# Mutations at a nanobody's interface with Nmd3

The target is the Nmd3 N-terminal domain-containing protein of a Candidatus Heimdallarchaeota archaeon.

Target sequence: MIMSISKKGDKVKLSIHICDICASERQMKFDIFRLKRTRVRGKNPCAICNAPTNWAYTGIADSETEAEQIKEKLT

Starting nanobody, numbered sequentially: QVQLQESGGGLVQAGGSLRLSCAASGNTDNIDFDGWYRQAPGKEREFVAGIDDDGDTDYADSVKGRFTISRDNAKNTVYLQMNSLKPEDTAVYYCAVNVRDSDESRGGRAYWGQGTQVTVSS

The two are predicted to dock like this:
């Protein structure tokens, strides 16, 4: 729920819930990995600080390995 | 730019109450979230309570029912009423705000206060 990784053709979709405060501290990383913020229904715990958030950061990775590396660098 | 000033911390006996204040100044028009966080020695900073620009509030499970966040928009001030304090609540309490970006697909900018010490004795 905090983070999901799924296949999309030969690529991988990554989605992670991050609150505005933690995202602010990491905005350069999000730009580098081309993650975009989307508003989601309901409140979910932030993957970093556990604060409730309506925001998910989503993107497409070239492989599951890249998606896992992005996950590790964000958390 | 936003500047935040916390006040209201101190020493209190277990079972007591304190009210923290966080006054915001500067360019406050685009604040869309106000929150309280705390950090005890040797621990990571943790979320305590938050209030968004719609007035919706959220609390960490450990404080739910004991702490109340509120906002006075006329004073640009957010409060944390802390009741039934326990020694486990001892920490430096920080207020933080998010200022939204004009690009909604980007995260905003966080600003932090300097923190105020809360010490709860047995």
């Amino acid at each position: 729920m905090i983070m999901s990784i799924s296949k999309k053709g030969d690529k991988v979709k990554l989605s992670i819930h991050i609150c505005d405060i933690c995202a602010s501290e990491r905005q350069m990383k999000f730009d580098i990995f081309r993650l975009k913020r989307t508003r989601v229904r309901g409140k979910n715990p932030c993957a970093i600080c556990n604060a409730p958030t309506n925001w998910a950061y989503t993107g497409i990775a070239d492989s599951e390995t890249e998606a896992e590396q992005i996950k590790e660098k964000l958390t | 730019q936003v500047q935040l000033q916390e006040s209201g911390g101190g020493l209190v006996q277990a079972g007591g109450s304190l009210r923290l204040s966080c006054a915001a100044s500067g360019n406050t028009d685009n604040i869309d979230f106000d929150g309280w966080y705390r950090q005890a020695p040797g621990k990571e900073r943790e979320f305590v309570a938050g209030i968004d620009d719609d007035g919706d509030t959220d609390y960490a499970d450990s404080v739910k029912g004991r702490f109340t966040i509120s906002r006075d928009n006329a004073k640009n001030t957010v409060y944390l009423q802390m009741n039934s304090l326990k020694p486990e609540d001892t920490a430096v309490y920080y207020c933080a705000v998010n200022v939204r970006d004009s690009d909604e697909s980007r995260g905003g900018r966080a600003y932090w206060g300097q923190g105020t010490q809360v010490t709860v004795s047995s």

The structures here are computed, and every statement about binding is inferred from them rather than measured.

## CDR3 and CDR1 against the target's helical face

The first variant combines N98I and G107L in the binder's CDR3, where Asn98 rests against target Asp20 and the Gly107 backbone hydrogen-bonds to target Gln27. It is predicted to bind better and becomes the running best. Ile98 reaches target Ile21 as well, while Leu107 lies against target Ala23, Gln27, Ile32, Phe33 and Tyr57. Added nonpolar contact probably helps, though neither mutation is isolated.

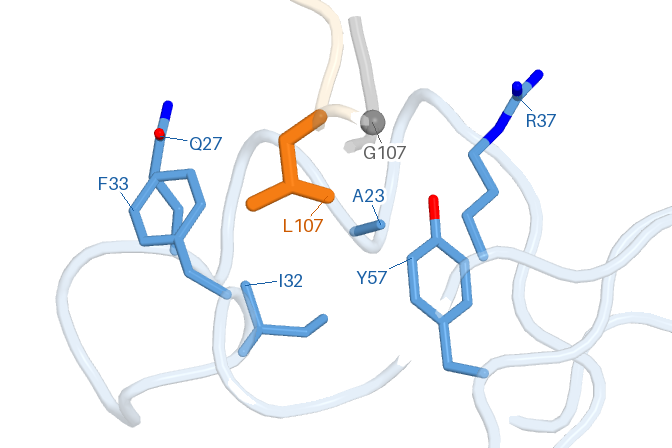
G107L near target Ala23, Gln27, Ile32, Phe33 and Tyr57, with the old side chain gray, the new one orange and target residues blue. Here and below, any dashes link polar atoms that lie close in one sampled model; the discussion ignores those that don't recur across predictions.

A96W and R100W replace an alanine that grazes target Ile21 and an arginine that forms a salt bridge with target Asp20 beside target Arg37. The pair is predicted to be strongly deleterious, and no reliable complex emerges. Either bulky ring could crowd the loop.

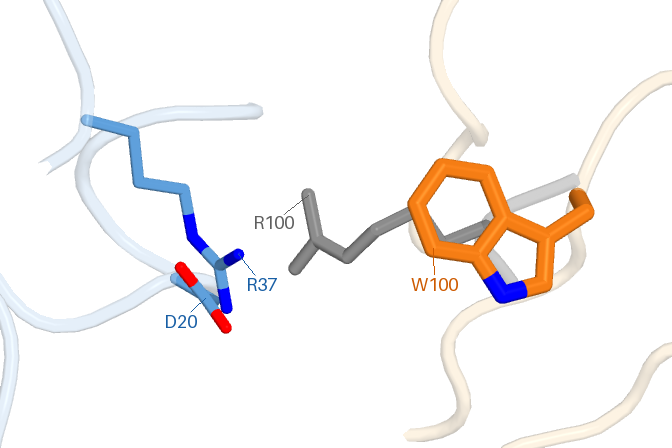
R100W overlaid on the earlier pose, with target Asp20 and Arg37.

In CDR1, F33Y adds a hydroxyl to a ring that sits on target Ile21. This mutation is predicted to be beneficial and is carried forward. Tyr33 keeps the contact, and binder Glu104 gains a salt bridge with target Arg37. The hydroxyl has no evident partner, so its effect may be indirect.

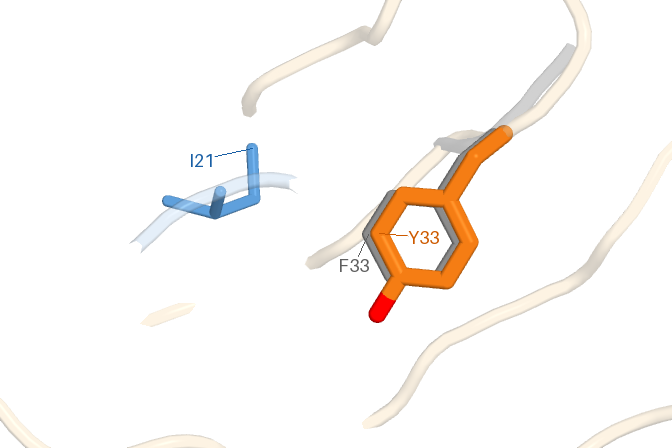
F33Y beside target Ile21.

R100L removes the binder's charge beside target Asp20 and Arg37. The variant is predicted to bind far worse, with no dependable pose. Leucine cannot form the salt bridge, although arginine may also matter for the loop's shape or solvation.

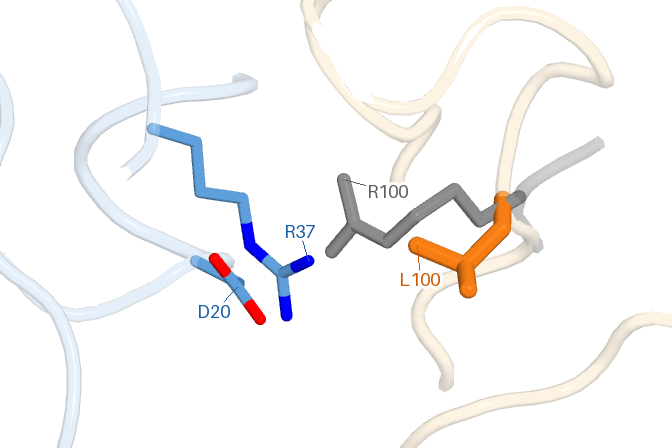
R100L overlaid on the earlier pose, with target Asp20 and Arg37.

The next variant carries I98H, E104S and L107S. Beforehand, Ile98 touches target Asp20 and Ile21, Glu104 holds target Arg37 by a backbone hydrogen bond and a salt bridge, and Leu107 covers target Ala23, Gln27, Phe30 and Tyr57. Predicted to bind better, it becomes the running best.

His98 now hydrogen-bonds to target Asp20, and Ser104 keeps the backbone bond. Ser107 stays against that patch while bonding to target Gln27 through both backbone and side chain. Binder Arg106 also pairs with target Asp31. These polar contacts plausibly outweigh the lost salt bridges, including that of Arg100, which is evidently dispensable in this setting.

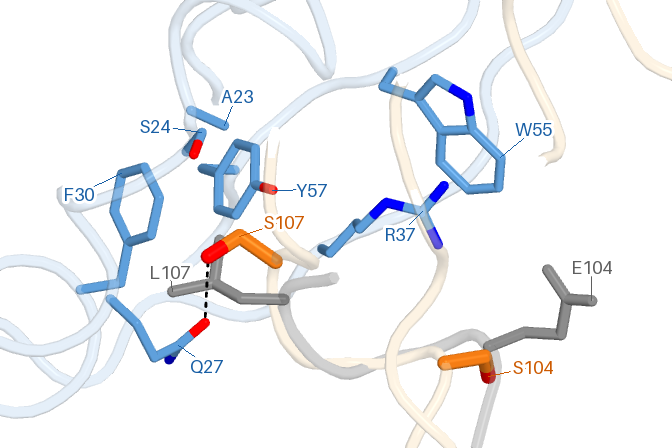
L107S and E104S with target Ala23, Ser24, Gln27, Phe30, Arg37 and Tyr57.

## The charged rim and the CDR3 loop

D32E, D56Y and R109L alter one residue in each CDR. Asp32 lies near the like-charged target Asp20, Asp56 pairs with target Lys43, and Arg109 brushes target Ser24. Together they are predicted to be highly deleterious, leaving the placement uncertain. Loss of the lysine pairing or closer acidic repulsion could contribute.

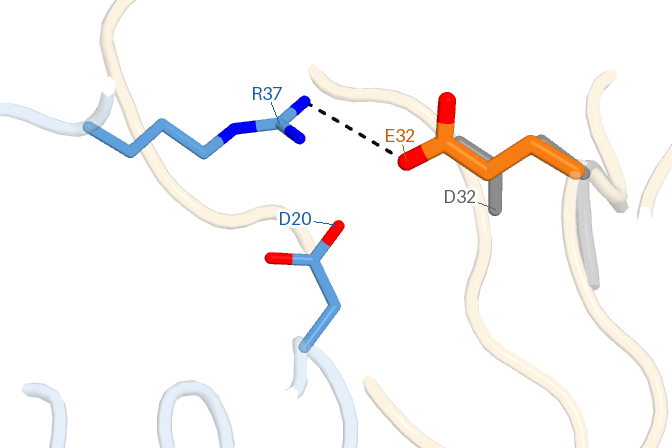
D32E near target Asp20 and Arg37.

D58E lengthens a CDR2 residue touching target Lys43 and Pro52, while S104E and S107L restore earlier residues beside target Arg37 and Gln27. This variant is predicted to bind worse than the running best. Glu58 retains its salt bridge and Glu104 its backbone bond, but Leu107 makes no hydrogen bond to target Gln27. Binder Asp56 and Arg106 also lose their salt bridges, so the cost may be spread across the interface.

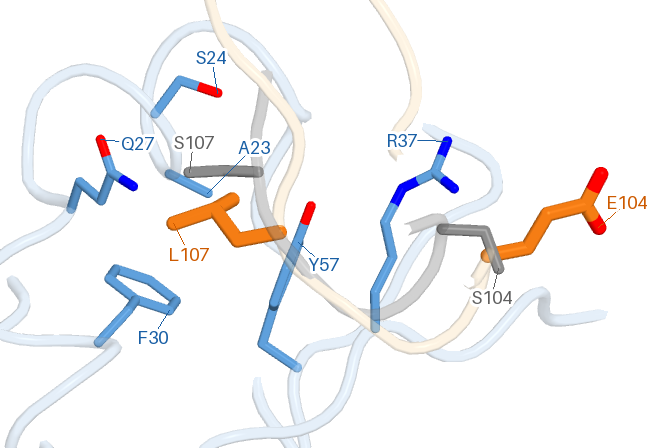
S107L and S104E with target Ala23, Ser24, Gln27, Phe30, Arg37 and Tyr57.

Y33R replaces the ring on target Ile21, and S105N changes a residue that touches target Lys36 and pairs backbone to backbone with target Arg37. Much worse binding is predicted. Asn105 preserves both contacts, but Arg33 leaves the isoleucine and approaches target Lys43, while binder Ala110 loses target Ile21 and Ser24. Lost packing and repulsion make Y33R the likelier cause.

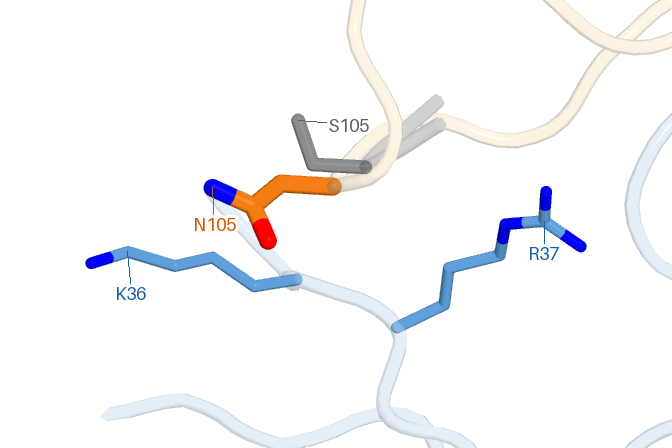
S105N beside target Lys36 and Arg37.

V97P and S107G change a valine at the edge of target Ile21 and the serine bonded to target Gln27. They are predicted to be severely deleterious, and the complex is not modelled with confidence. Proline may distort the base of CDR3, and glycine gives up the serine's hydroxyl.

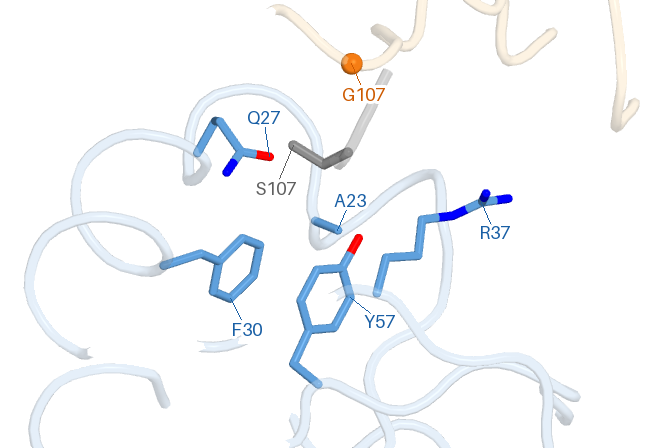
S107G overlaid on the earlier pose, with target Ala23, Gln27, Phe30, Arg37 and Tyr57.

H98N, S104E and S107G return the positions bonded to target Asp20, Arg37 and Gln27 to their starting residues. The result is predicted to bind far worse. The backbone bonds survive, but Asn98 does not hydrogen-bond to the aspartate, and Gly107 loses the serine's packing and side-chain bond. Side-chain contacts therefore seem to matter here.

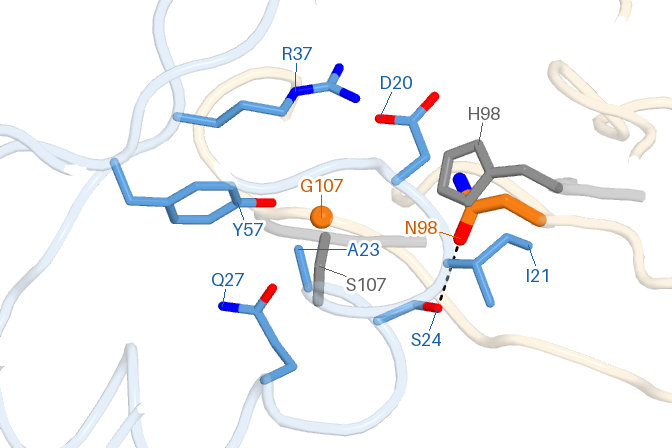
S107G and H98N with target Asp20, Ile21, Ala23, Ser24, Gln27, Arg37 and Tyr57.

## CDR3 around target Asp20, Ser24 and Arg37

H98N alone replaces the histidine bonded to target Asp20. It is predicted to be strongly deleterious. Asn98 still touches the aspartate but bonds to target Ser24 instead, and binder Ala110 loses its own bond to that serine. This isolates the value of histidine, whose ring probably positions a donor better for the carboxylate.

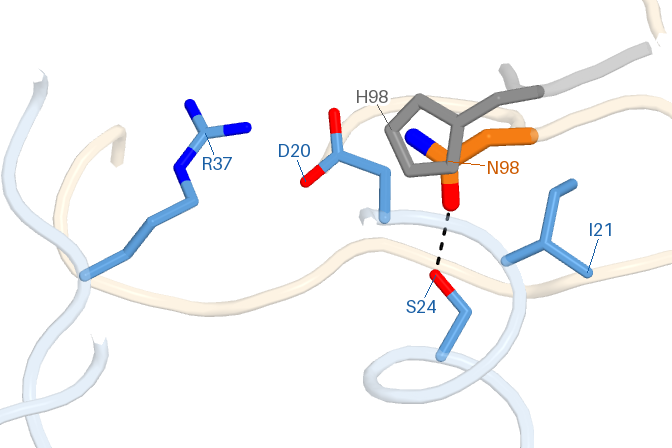
H98N among target Asp20, Ile21, Ser24 and Arg37.

H98R, S105E and G108N change the partner of target Asp20, the serine against target Lys36 and Arg37, and a glycine skimming target Ser24. The variant is predicted to bind much worse and has no trustworthy pose. Although the new charges look complementary, the larger side chains may not fit, and their effects cannot be separated.

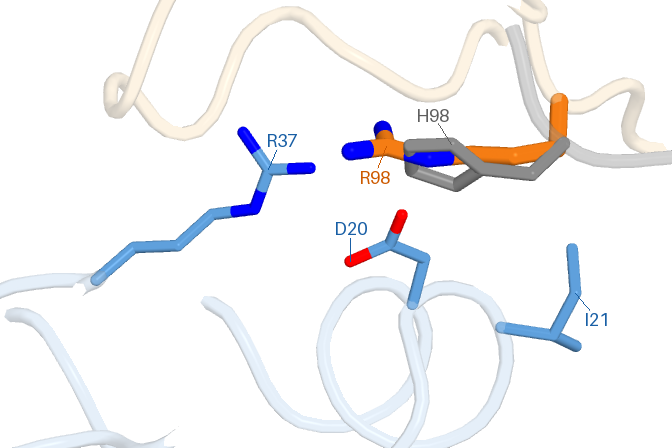
H98R near target Asp20, Ile21 and Arg37.

G108M, by itself, puts a long side chain where glycine makes only slight contact with target Ser24. Far worse binding is predicted, without a credible arrangement of the chains. Glycine may be needed for lack of room or for its backbone flexibility.

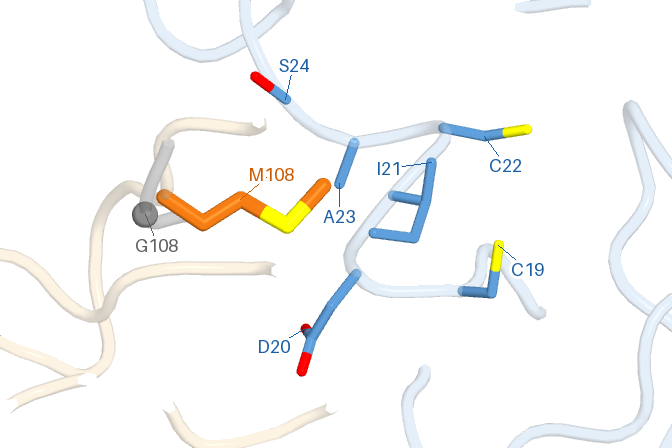
G108M overlaid on the earlier pose, with target residues Cys19 through Ser24.

S104L changes a residue that contacts target Arg37 through its backbone. The mutation is predicted to be highly deleterious, and the pose becomes uncertain. The contacts do not explain this, but because serine and glutamate both support a complex, the site may prefer polarity.

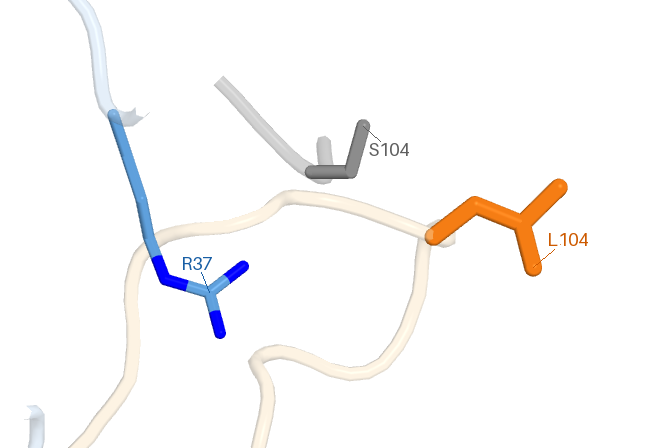
S104L overlaid on the earlier pose, with target Arg37.

S105G and R109N shorten the residue against target Lys36 and Arg37 and the one at the margin of target Ser24. This variant is predicted to bind worse. Gly105 keeps the backbone pairing but loses the lysine contact, and Asn109 remains peripheral. Reduced packing or a looser loop could be responsible.

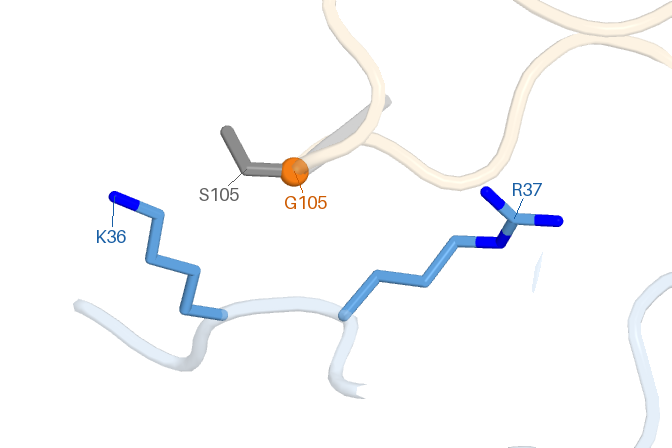
S105G beside target Lys36 and Arg37.

H98F and R109K replace the histidine on target Asp20 and the arginine near target Ser24. They are predicted to be strongly deleterious, with no well-defined complex. Phenylalanine cannot donate a hydrogen bond to the carboxylate, a likely cause, although the lysine may contribute.

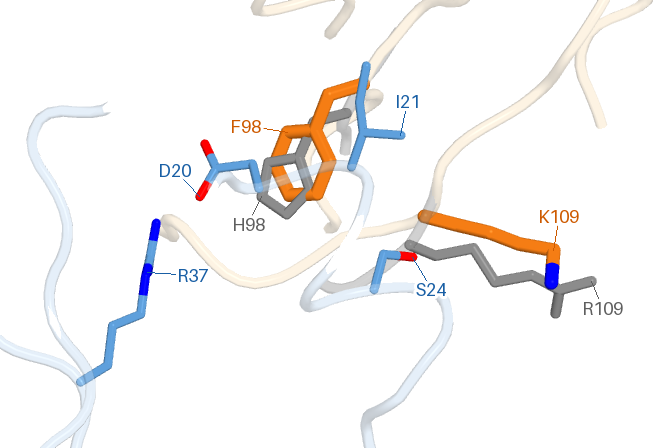
H98F and R109K with target Asp20, Ile21, Ser24 and Arg37.

## The interface as a whole

The best design overall differs from the start by F33Y, N98H, E104S and G107S. It is predicted to bind far better than the starting nanobody, with moderate confidence in its interface.

Final sequence: QVQLQESGGGLVQAGGSLRLSCAASGNTDNIDYDGWYRQAPGKEREFVAGIDDDGDTDYADSVKGRFTISRDNAKNTVYLQMNSLKPEDTAVYYCAVHVRDSDSSRSGRAYWGQGTQVTVSS

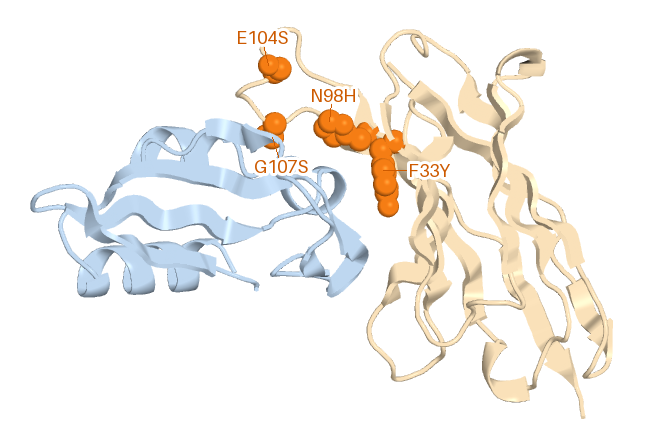
The final complex, with the target pale blue, the binder pale orange and side chains that differ from the start as orange spheres.

The predictions favor covering target Ile21 with binder Tyr33, Tyr37, Ala110 and Trp112, and offering neighboring target Asp20 a histidine at position 98. They favor small polar residues along CDR3: serines at 104 and 105 for backbone bonding to target Arg37, and at 107 for target Gln27, although these were only compared favorably in combined variants, apart from Ser104 against leucine. At the rim, the favored design pairs binder Arg106 with target Asp31, and binder Asp56 and Asp58 with target Lys43, while binder Phe47 rests on target Ala51 and Pro52.

The predictions argue against asparagine at 98, leucine at 100 or 104, and a long side chain in place of Gly108. Less certainly, because they came with other mutations, they disfavor arginine at 33, proline at 97 and phenylalanine or arginine at 98.